Engineer: The target is a glycosyltransferase family 4 protein from Muribaculaceae: MAVGRLVPEKGLHTLIETAPALREAGLRIVVAGGADHPTAYSAALTRLAAESGVVMTGAVDRSHINALLADAALFVMPSLHEGLPIALLEAMSHSLDVAVSDIESCRLPQLAPADFFPPGDAAALTALILDKTARHARRTYNLADYDWDRIAAAVLDLYHSL

The starting minibinder is: SRKKFIKELLSALKRFKDYMDDEGYNDESDKKVKKLLSRMIEILENPKSDDEKELRKVLKKHEKIFKELMKKFPNNPGLFLAFAAYMFELVKKR

The two are predicted to dock like this:
């Protein structure tokens, strides 16, 4: 499963390129997200997904995203560029195993080298997905740094100290 | 400095509000959060002057609204996580 806007920097084309091999292994790709404004890229991506049997949900509400994450076997973050990897953190909060593009912004301390594939490398991504889905395991992540009460207290301390 | 903190906080709040818009957070509770965020952003963008006394007053007013946001934040785990991530980027540099 992957989540994101249909823009080139999210790298969803790399994931969709894995679809033929994953389909032969009995795996189904689901992409949640849409485009604010249709582009040549988003149209081509949607067409390729349809040809490859990839499920494209379009824009869906957050309860639907949570249901998809709860059912998923693996979360894929194929981003080529990313600010804060919120979708990755969200998947980790659901105890999902992950396959992540090896870019600086996605190298969270909770992840190991085995969780990453070279950005844009569909063959490496295919191998990683097949390996992780064969093990079929949920994971525990230490997300204490993102605890709201802890963060809120730290921000309030900054207000008081400055 | 207060000026640097205000700049960083403003950027984080704008990015979080944009994240909410981009990810379809549009129910009634989400709109309340966006309204508070817009008010917080406006306060930080419009100080009367750049002197330290005025910036301190701006931060004190802003803190009051931040506490209001904390009380009214919807029980939505994904939204909490997103906001915490933007705030963590702010605090980890300190």
């Amino acid at each position: 499963m992957a989540v994101g806007r249909l823009v080139p920097e999210k790298g969803l084309h790399t994931l969709i390129e894995t679809a033929p091999a994953l389909r032969e292994a009995g795996l189904r790709i689901v992409v949640a997200g849409g485009a604010d404004h249709p582009t040549a890229y988003s149209a081509a991506l949607t067409r390729l997904a349809a040809e490859s049997g990839v499920v494209m949900t379009g824009a869906v509400d957050r309860s639907h995203i949570n249901a998809l994450l709860a059912d998923a076997a693996l979360f894929v973050m194929p981003s080529l560029h990313e600010g804060l990897p919120i979708a990755l953190l969200e998947a980790m909060s659901h105890s999902l195993d992950v396959a992540v593009s090896d870019i600086e912004s996605c190298r969270l301390p909770q992840l190991a080298p085995a969780d990453f594939f070279p950005p844009g490398d569909a063959a490496a991504l295919t191998a990683l997905i097949l390996d992780k889905t064969a093990r079929h395991a949920r994971r525990t992540y230490n997300l204490a740094d993102y605890d709201w009460d802890r963060i809120a207290a730290a921000v309030l301390d900054l207000y008081h100290s400055l | 400095s207060r000026k640097k903190f205000i700049k960083e906080l403003l950027s984080a709040l704008k990015r979080f509000k944009d994240y909410m818009d981009d990810e379809g957070y549009n129910d009634e509770s989400d709109k309340k959060v966006k309204k508070l965020l817009s008010r917080m952003i406006e306060i930080l963008e419009n100080p009367k002057s750049d002197d330290e006394k005025e910036l301190r007053k701006v931060l004190k007013k802003h803190e009051k609204i931040f506490k209001e946001l904390m009380k009214k934040f919807p029980n939505n785990p994904g939204l909490f996580l997103a906001f915490a991530a933007y705030m963590f980027e702010l605090v980890k540099k300190r």

All structures and mutation effects here are inferred from computational predictions, not measured.

Does binding survive p.His62Thr + p.Phe80Gln intact? Binder His62, in helix 3, hydrogen-bonds to and packs against target Tyr159, while Phe80, in helix 4, rests on target Trp148.

Analyst: Yes, and it is predicted to improve, making this candidate the current lead. Thr62 keeps the hydrogen bond without the packing, and Gln80 still meets Trp148, although binder Phe66 leaves Tyr159. Neither binder ring seems essential, but the contacts don't explain the gain.

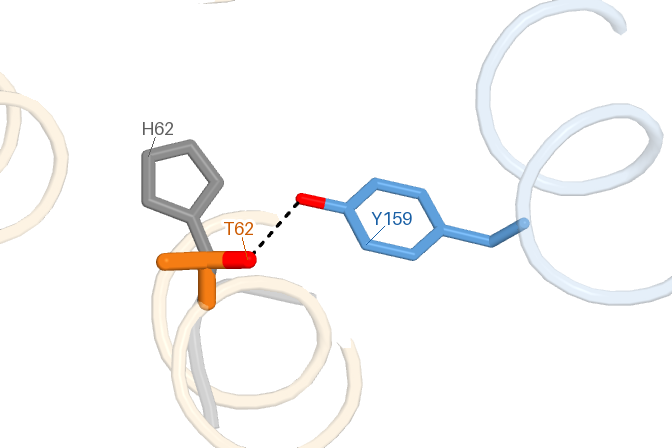
The p.His62Thr mutation beside target Tyr159, with the old side chain gray, the new one orange and target residues blue. In every panel, a dashed line is a polar contact in that particular model; the discussion ignores those that don't recur across predictions.

Engineer: Tell me whether p.Phe73Tyr + p.Val91Ile gains or loses affinity. Binder loop residue Phe73 touches target Trp148, and helix 4's Val91 touches target Ala154, Val155 and Leu158.

Analyst: It loses predicted affinity, so the current lead stands. Tyr73 has no steady contact, and Ile91 trades target Leu158 for Ile151. The added hydroxyl may disfavor packing on Trp148, though either mutation could be responsible.

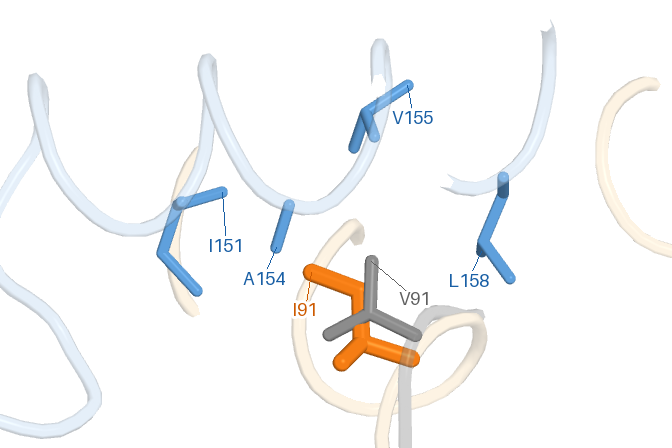
The p.Val91Ile mutation with target Ile151, Ala154, Val155 and Leu158.

Engineer: True or false: p.Tyr25Glu + p.Met87Asp would boost affinity. Binder loop residue Tyr25 packs against and hydrogen-bonds to target Arg62, while helix 4's Met87 lies on target Ile151 and Val155.

Analyst: False; predicted affinity drops sharply, and the candidate is discarded. The binder cannot be placed reliably, so its new contacts are unknown. Burying aspartate against hydrophobic side chains is plausibly costly, as may be losing the tyrosine.

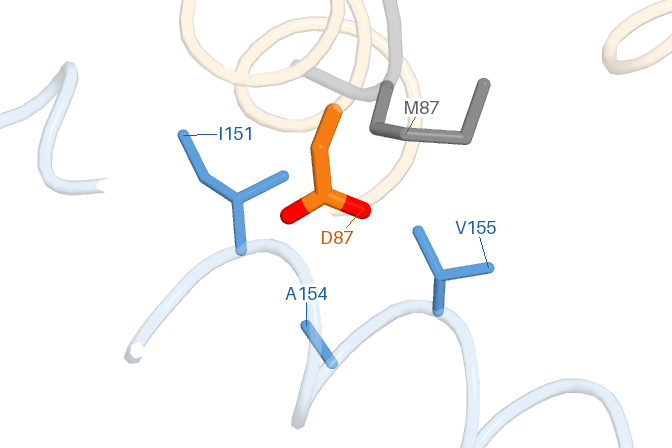
The p.Met87Asp mutation with target Ile151, Ala154 and Val155.

Engineer: True or false: compared with the current lead, p.Tyr25Trp + p.Phe66Asp changes binding very little. Binder Tyr25 holds target Arg62, and helix 3's Phe66 covers target Ala152, Val155 and Leu156.

Analyst: False; modelled binding deteriorates severely, so neither mutation stays. The binder's placement is again uncertain. This candidate also puts a charge against a hydrophobic patch while replacing Tyr25, leaving those possible causes entangled.

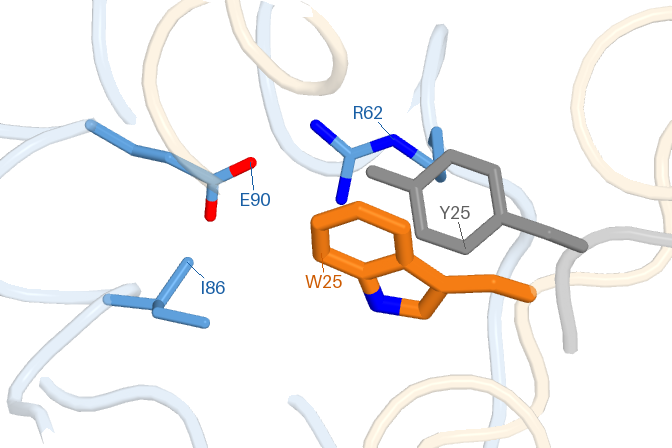
The p.Tyr25Trp mutation with target Arg62, Ile86 and Glu90.

Engineer: Does p.Met70Val + p.Leu81Phe strengthen or weaken the complex? Binder Met70, in helix 3, touches target Trp148 and Ala152; Leu81, in helix 4, touches target Leu89, Glu90 and Tyr146.

Analyst: It weakens the predicted complex and is set aside. Both replacements keep their partners, but binder Val91 loses target Val155 and Leu158. Shorter valine or bulkier phenylalanine may fit less snugly.

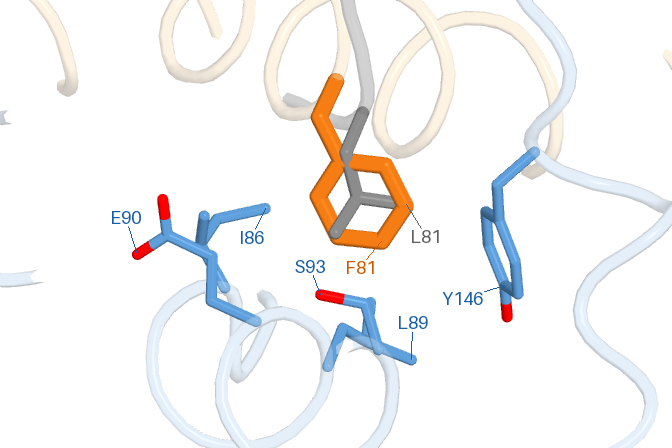
The p.Leu81Phe mutation with target Ile86, Leu89, Glu90, Ser93 and Tyr146.

Engineer: Does binding survive p.Met70Lys + p.Phe88Leu intact? Binder Met70 sits on target Trp148 and Ala152, and helix 4's Phe88 on target Asp145, Tyr146 and Ile151.

Analyst: Yes, essentially intact in the prediction, though the current lead stays. Lysine's long hydrocarbon stem and leucine keep the same partners, probably as adequate substitutes. Binder Val91 again loses target Val155 and Leu158, so that loss alone hardly explains the previous decline.

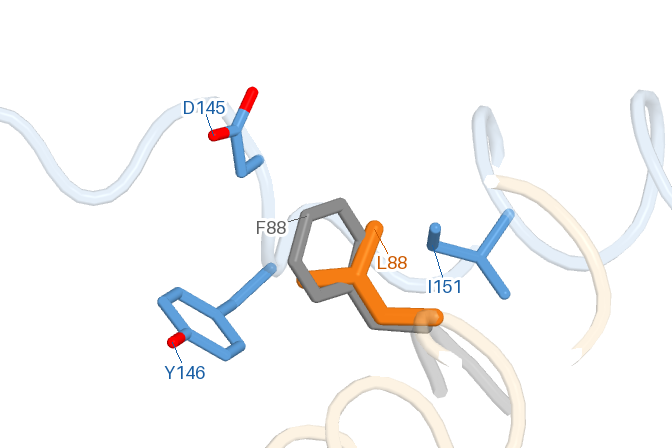
The p.Phe88Leu mutation with target Asp145, Tyr146 and Ile151.

Engineer: Tell me whether p.Leu81Gln + p.Ala85Glu gains or loses affinity. In binder helix 4, Leu81 contacts target Leu89, Glu90 and Tyr146, and Ala85 also meets Tyr146.

Analyst: It loses a great deal of predicted affinity and is dropped. Gln81 retains only Leu89, while Glu85 presses against target Leu84, Ile86, Leu89 and Tyr146. This largely hydrophobic surface probably compensates poorly for stripping water from polar groups.

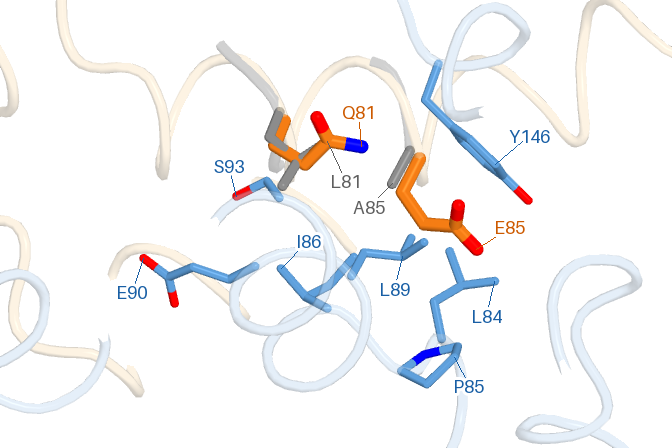
The p.Leu81Gln + p.Ala85Glu mutations with target Leu84, Ile86, Leu89, Glu90 and Tyr146.

Engineer: True or false: p.Gln80Lys + p.Arg94Gln would boost affinity. Binder Gln80 touches target Trp148, and the terminal Arg94 touches target Leu158.

Analyst: True, predicted affinity goes up, and this becomes the current lead. Both positions keep their partners, while binder Val91 loses target Val155 and Leu158. Lysine could form a cation–pi interaction with tryptophan, but its contribution cannot be separated from Gln94's.

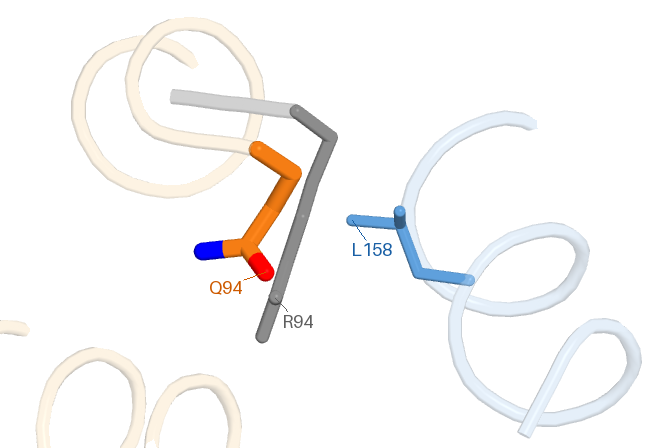
The p.Arg94Gln mutation beside target Leu158.

Engineer: True or false: p.Leu59Met + p.Phe83Tyr changes binding very little. Binder Leu59, in helix 3, lies against target Tyr159 and Leu162; Phe83, in helix 4, lies against target Trp148.

Analyst: True, as modelled, and the current lead is retained. Both keep their contacts, and binder Phe66 regains Tyr159. Flexible methionine and a preserved aromatic ring seem to fill the same roles.

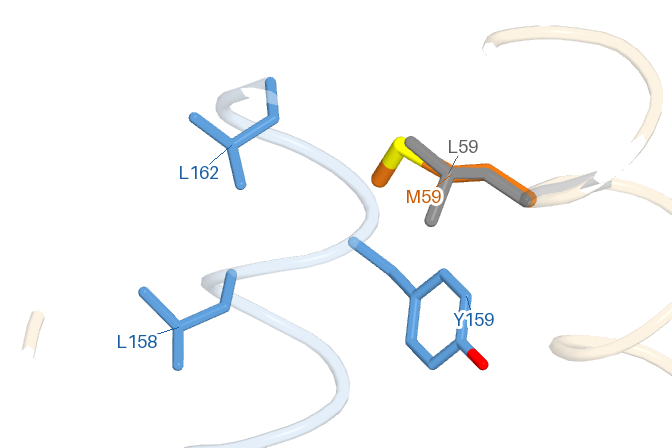
The p.Leu59Met mutation with target Leu158, Tyr159 and Leu162.

Engineer: Does p.Glu23Asn + p.Gly78Asp strengthen or weaken the complex? Binder Glu23, in helix 1, grazes target Arg62, and Gly78, in helix 4, just brushes target Glu90.

Analyst: It weakens the computed complex, so it goes no further. Asn23 makes a backbone hydrogen bond with Arg62, Asp78 hydrogen-bonds to target Asn66 and His94, and binder Tyr19 and Tyr25 bond to Glu90. However, Asp78 sits near the equally negative Glu90, and repulsion may outweigh those additions.

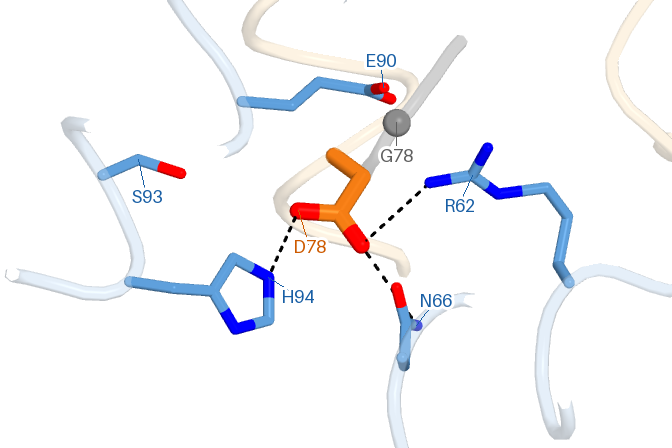
The p.Gly78Asp mutation with target Arg62, Asn66, Glu90 and His94.

Engineer: Does binding survive p.Tyr19Trp + p.Phe66Val intact? Binder Tyr19, in helix 1, touches target Ile86, and Phe66 covers target Val155 and Leu156.

Analyst: No, it is expected to weaken, and the current lead remains. Trp19 keeps Ile86, but Val66 touches Tyr159 instead of its old partners, and binder Leu81 loses target Tyr146. Valine may be too short for the patch, even though binder Met70 now reaches Val155.

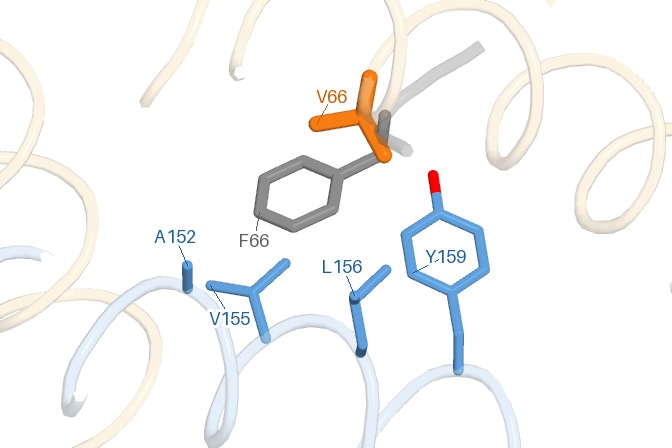
The p.Phe66Val mutation with target Ala152, Val155, Leu156 and Tyr159.

Engineer: Tell me whether p.Leu59Phe + p.Lys80Glu gains or loses affinity. Binder Leu59 meets target Tyr159 and Leu162, and Lys80 meets target Trp148.

Analyst: It loses affinity in the prediction and is not kept. Both retain their partners, but binder Leu9 leaves Tyr159, Thr62 packs against it, and Phe66 gains target Trp148 and Ala152. Phenylalanine at 59 may displace neighbors, or a negative charge may suit the tryptophan ring poorly.

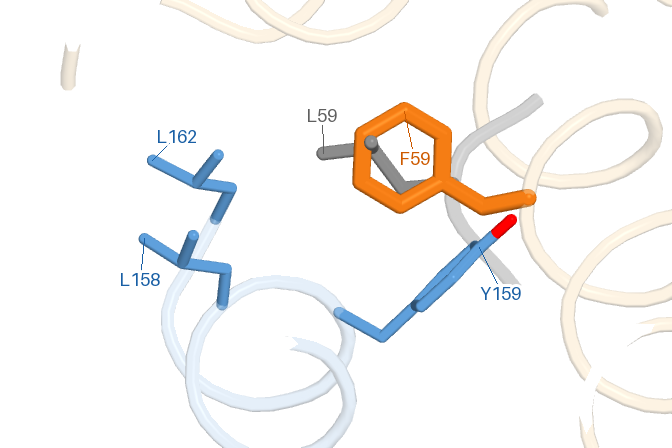
The p.Leu59Phe mutation with target Leu158, Tyr159 and Leu162.

Engineer: True or false: p.Glu63Arg + p.Ala82Ser would boost affinity. Binder Glu63, in helix 3, rests on target Tyr159 and hydrogen-bonds to His160; helix 4's Ala82 touches target Ile86.

Analyst: False; predicted affinity stays about level, leaving the current lead in place. Arg63 keeps Tyr159 but drops the hydrogen bond, suggesting that bond is dispensable. Ser82, still small, continues to touch Ile86.

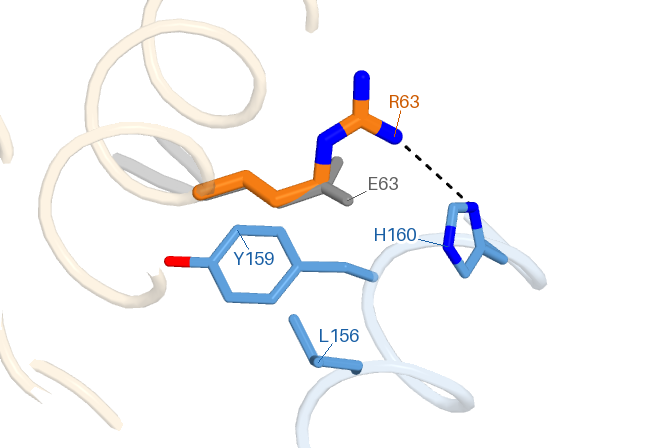
The p.Glu63Arg mutation with target Leu156, Tyr159 and His160.

Engineer: True or false: p.Lys80Phe + p.Leu81Thr changes binding very little. Binder Lys80 contacts target Trp148, and Leu81 contacts target Leu89, Glu90 and Tyr146.

Analyst: False; computed binding deteriorates greatly, and the candidate is rejected. Phe80 keeps Trp148 and binder Phe66 and Met70 gain packing, but Thr81 holds only Leu89. Glutamine at 81 lost the same partners, which points to leucine's hydrophobic reach, although losing Lys80 may contribute.

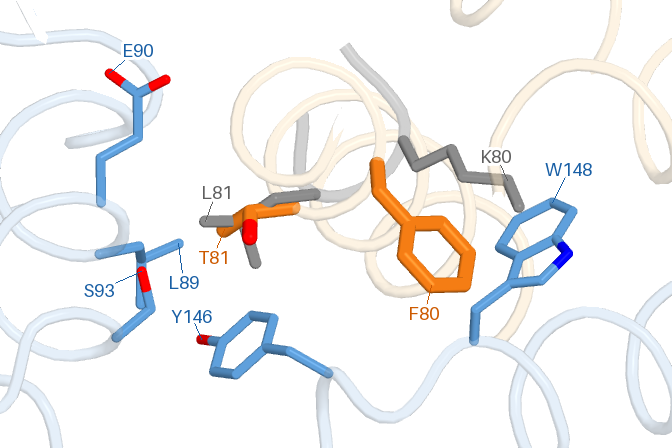
The p.Lys80Phe + p.Leu81Thr mutations with target Leu89, Glu90, Tyr146 and Trp148.

Engineer: Does p.Ala84Trp + p.Tyr86Leu strengthen or weaken the complex? In binder helix 4, Ala84 faces target Tyr146, and Tyr86 covers target Leu84 and Ile86.

Analyst: It weakens the modelled complex drastically, so the current lead holds. Leu86 keeps its partners, while Trp84 touches target Asp145, Tyr146 and Ile151 and hydrogen-bonds to Asp147's backbone. Yet binder Leu81, Ala85 and Phe88 all shed contacts, and binder Glu23 nears the like-charged target Glu90. The large ring probably wedges helix 4 out of position.

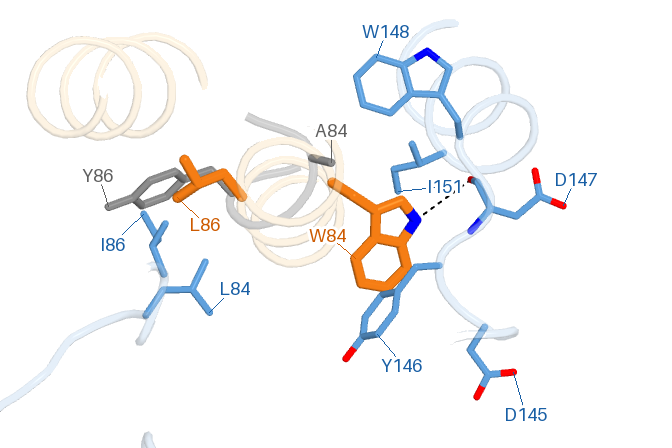
The p.Ala84Trp + p.Tyr86Leu mutations with target Leu84, Ile86, Asp145, Tyr146, Asp147 and Ile151.

Engineer: Does binding survive p.Gly78Tyr + p.Glu89Phe intact? Binder Gly78 skims target Glu90, and helix 4's Glu89 touches target Leu84.

Analyst: No, predicted binding weakens, and neither mutation carries forward. Tyr78 packs against target Arg62 and Glu90, Phe89 keeps Leu84, and binder Val91 regains target Leu158. These contacts don't explain the decline, but since the aspartate candidate also slipped, position 78 may prefer glycine.

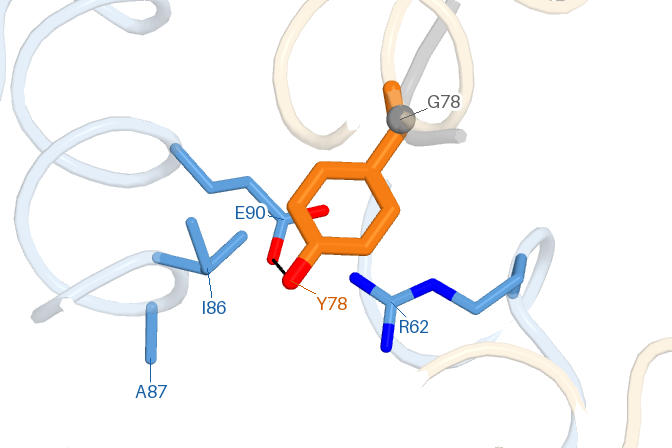
The p.Gly78Tyr mutation with target Arg62, Ile86, Ala87 and Glu90.

Engineer: Tell me whether p.Phe66Leu + p.Lys80Val gains or loses affinity. Binder Phe66 lies on target Val155 and Leu156, and Lys80 on target Trp148.

Analyst: It loses predicted affinity and is not adopted. Val80 still touches Trp148, but Leu66, like valine earlier, trades its partners for target Tyr159. The patch may need phenylalanine's reach, though losing the lysine could matter too.

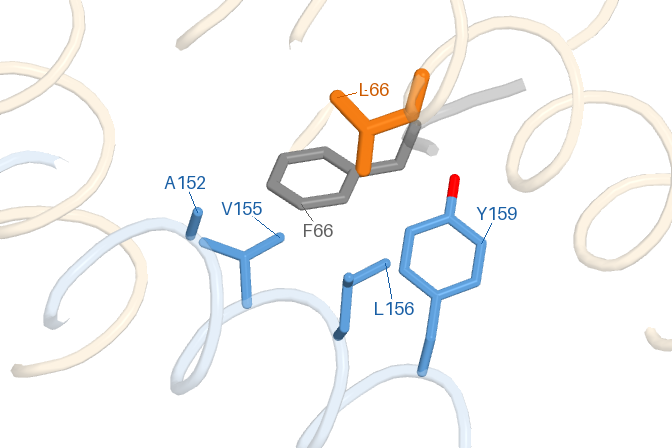
The p.Phe66Leu mutation with target Ala152, Val155, Leu156 and Tyr159.

Engineer: Which design is best overall?

Analyst: The current lead, carrying p.His62Thr + p.Phe80Lys + p.Arg94Gln. It is predicted to bind far better than the start, with a confidently modelled interface: SRKKFIKELLSALKRFKDYMDDEGYNDESDKKVKKLLSRMIEILENPKSDDEKELRKVLKKTEKIFKELMKKFPNNPGLKLAFAAYMFELVKKQ

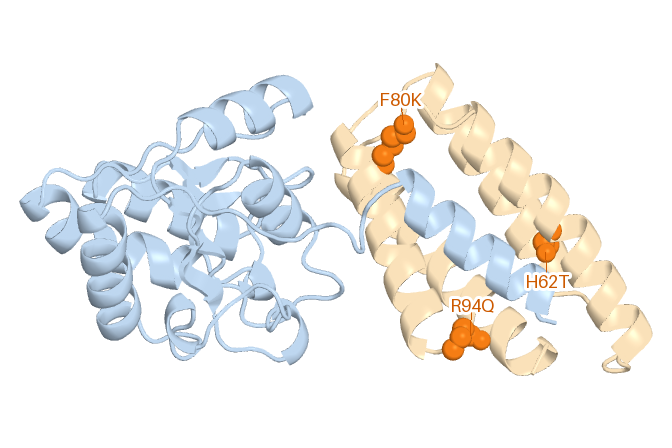
The final complex, with the target pale blue, the binder pale orange and side chains that differ from the start as orange spheres.

Engineer: What does this target want from a binder?

Analyst: The predictions favor well-fitted hydrophobic packing, with the caveat that every mutation came paired. On the binder, that means Leu81 against target Leu89, Glu90 and Tyr146, Phe66 against Val155 and Leu156, Met87 against Ile151 and Val155, and Phe73 against Trp148. Small residues suit binder positions 78, 84 and 85, and Tyr25 is best kept beside target Arg62.

Polar side chains are favored at selected binder sites: Thr62 hydrogen-bonding to target Tyr159, Lys80 beside Trp148, and Gln94 beside Leu158. Binder positions 59, 63, 70, 82, 83 and 88 appear to allow some substitution.

The predictions argue against acids on the hydrophobic patches or near target Glu90, polar replacements for binder Leu81, and bulk where helix 4 lies close to the target. Extra contacts alone do not reliably improve predicted binding.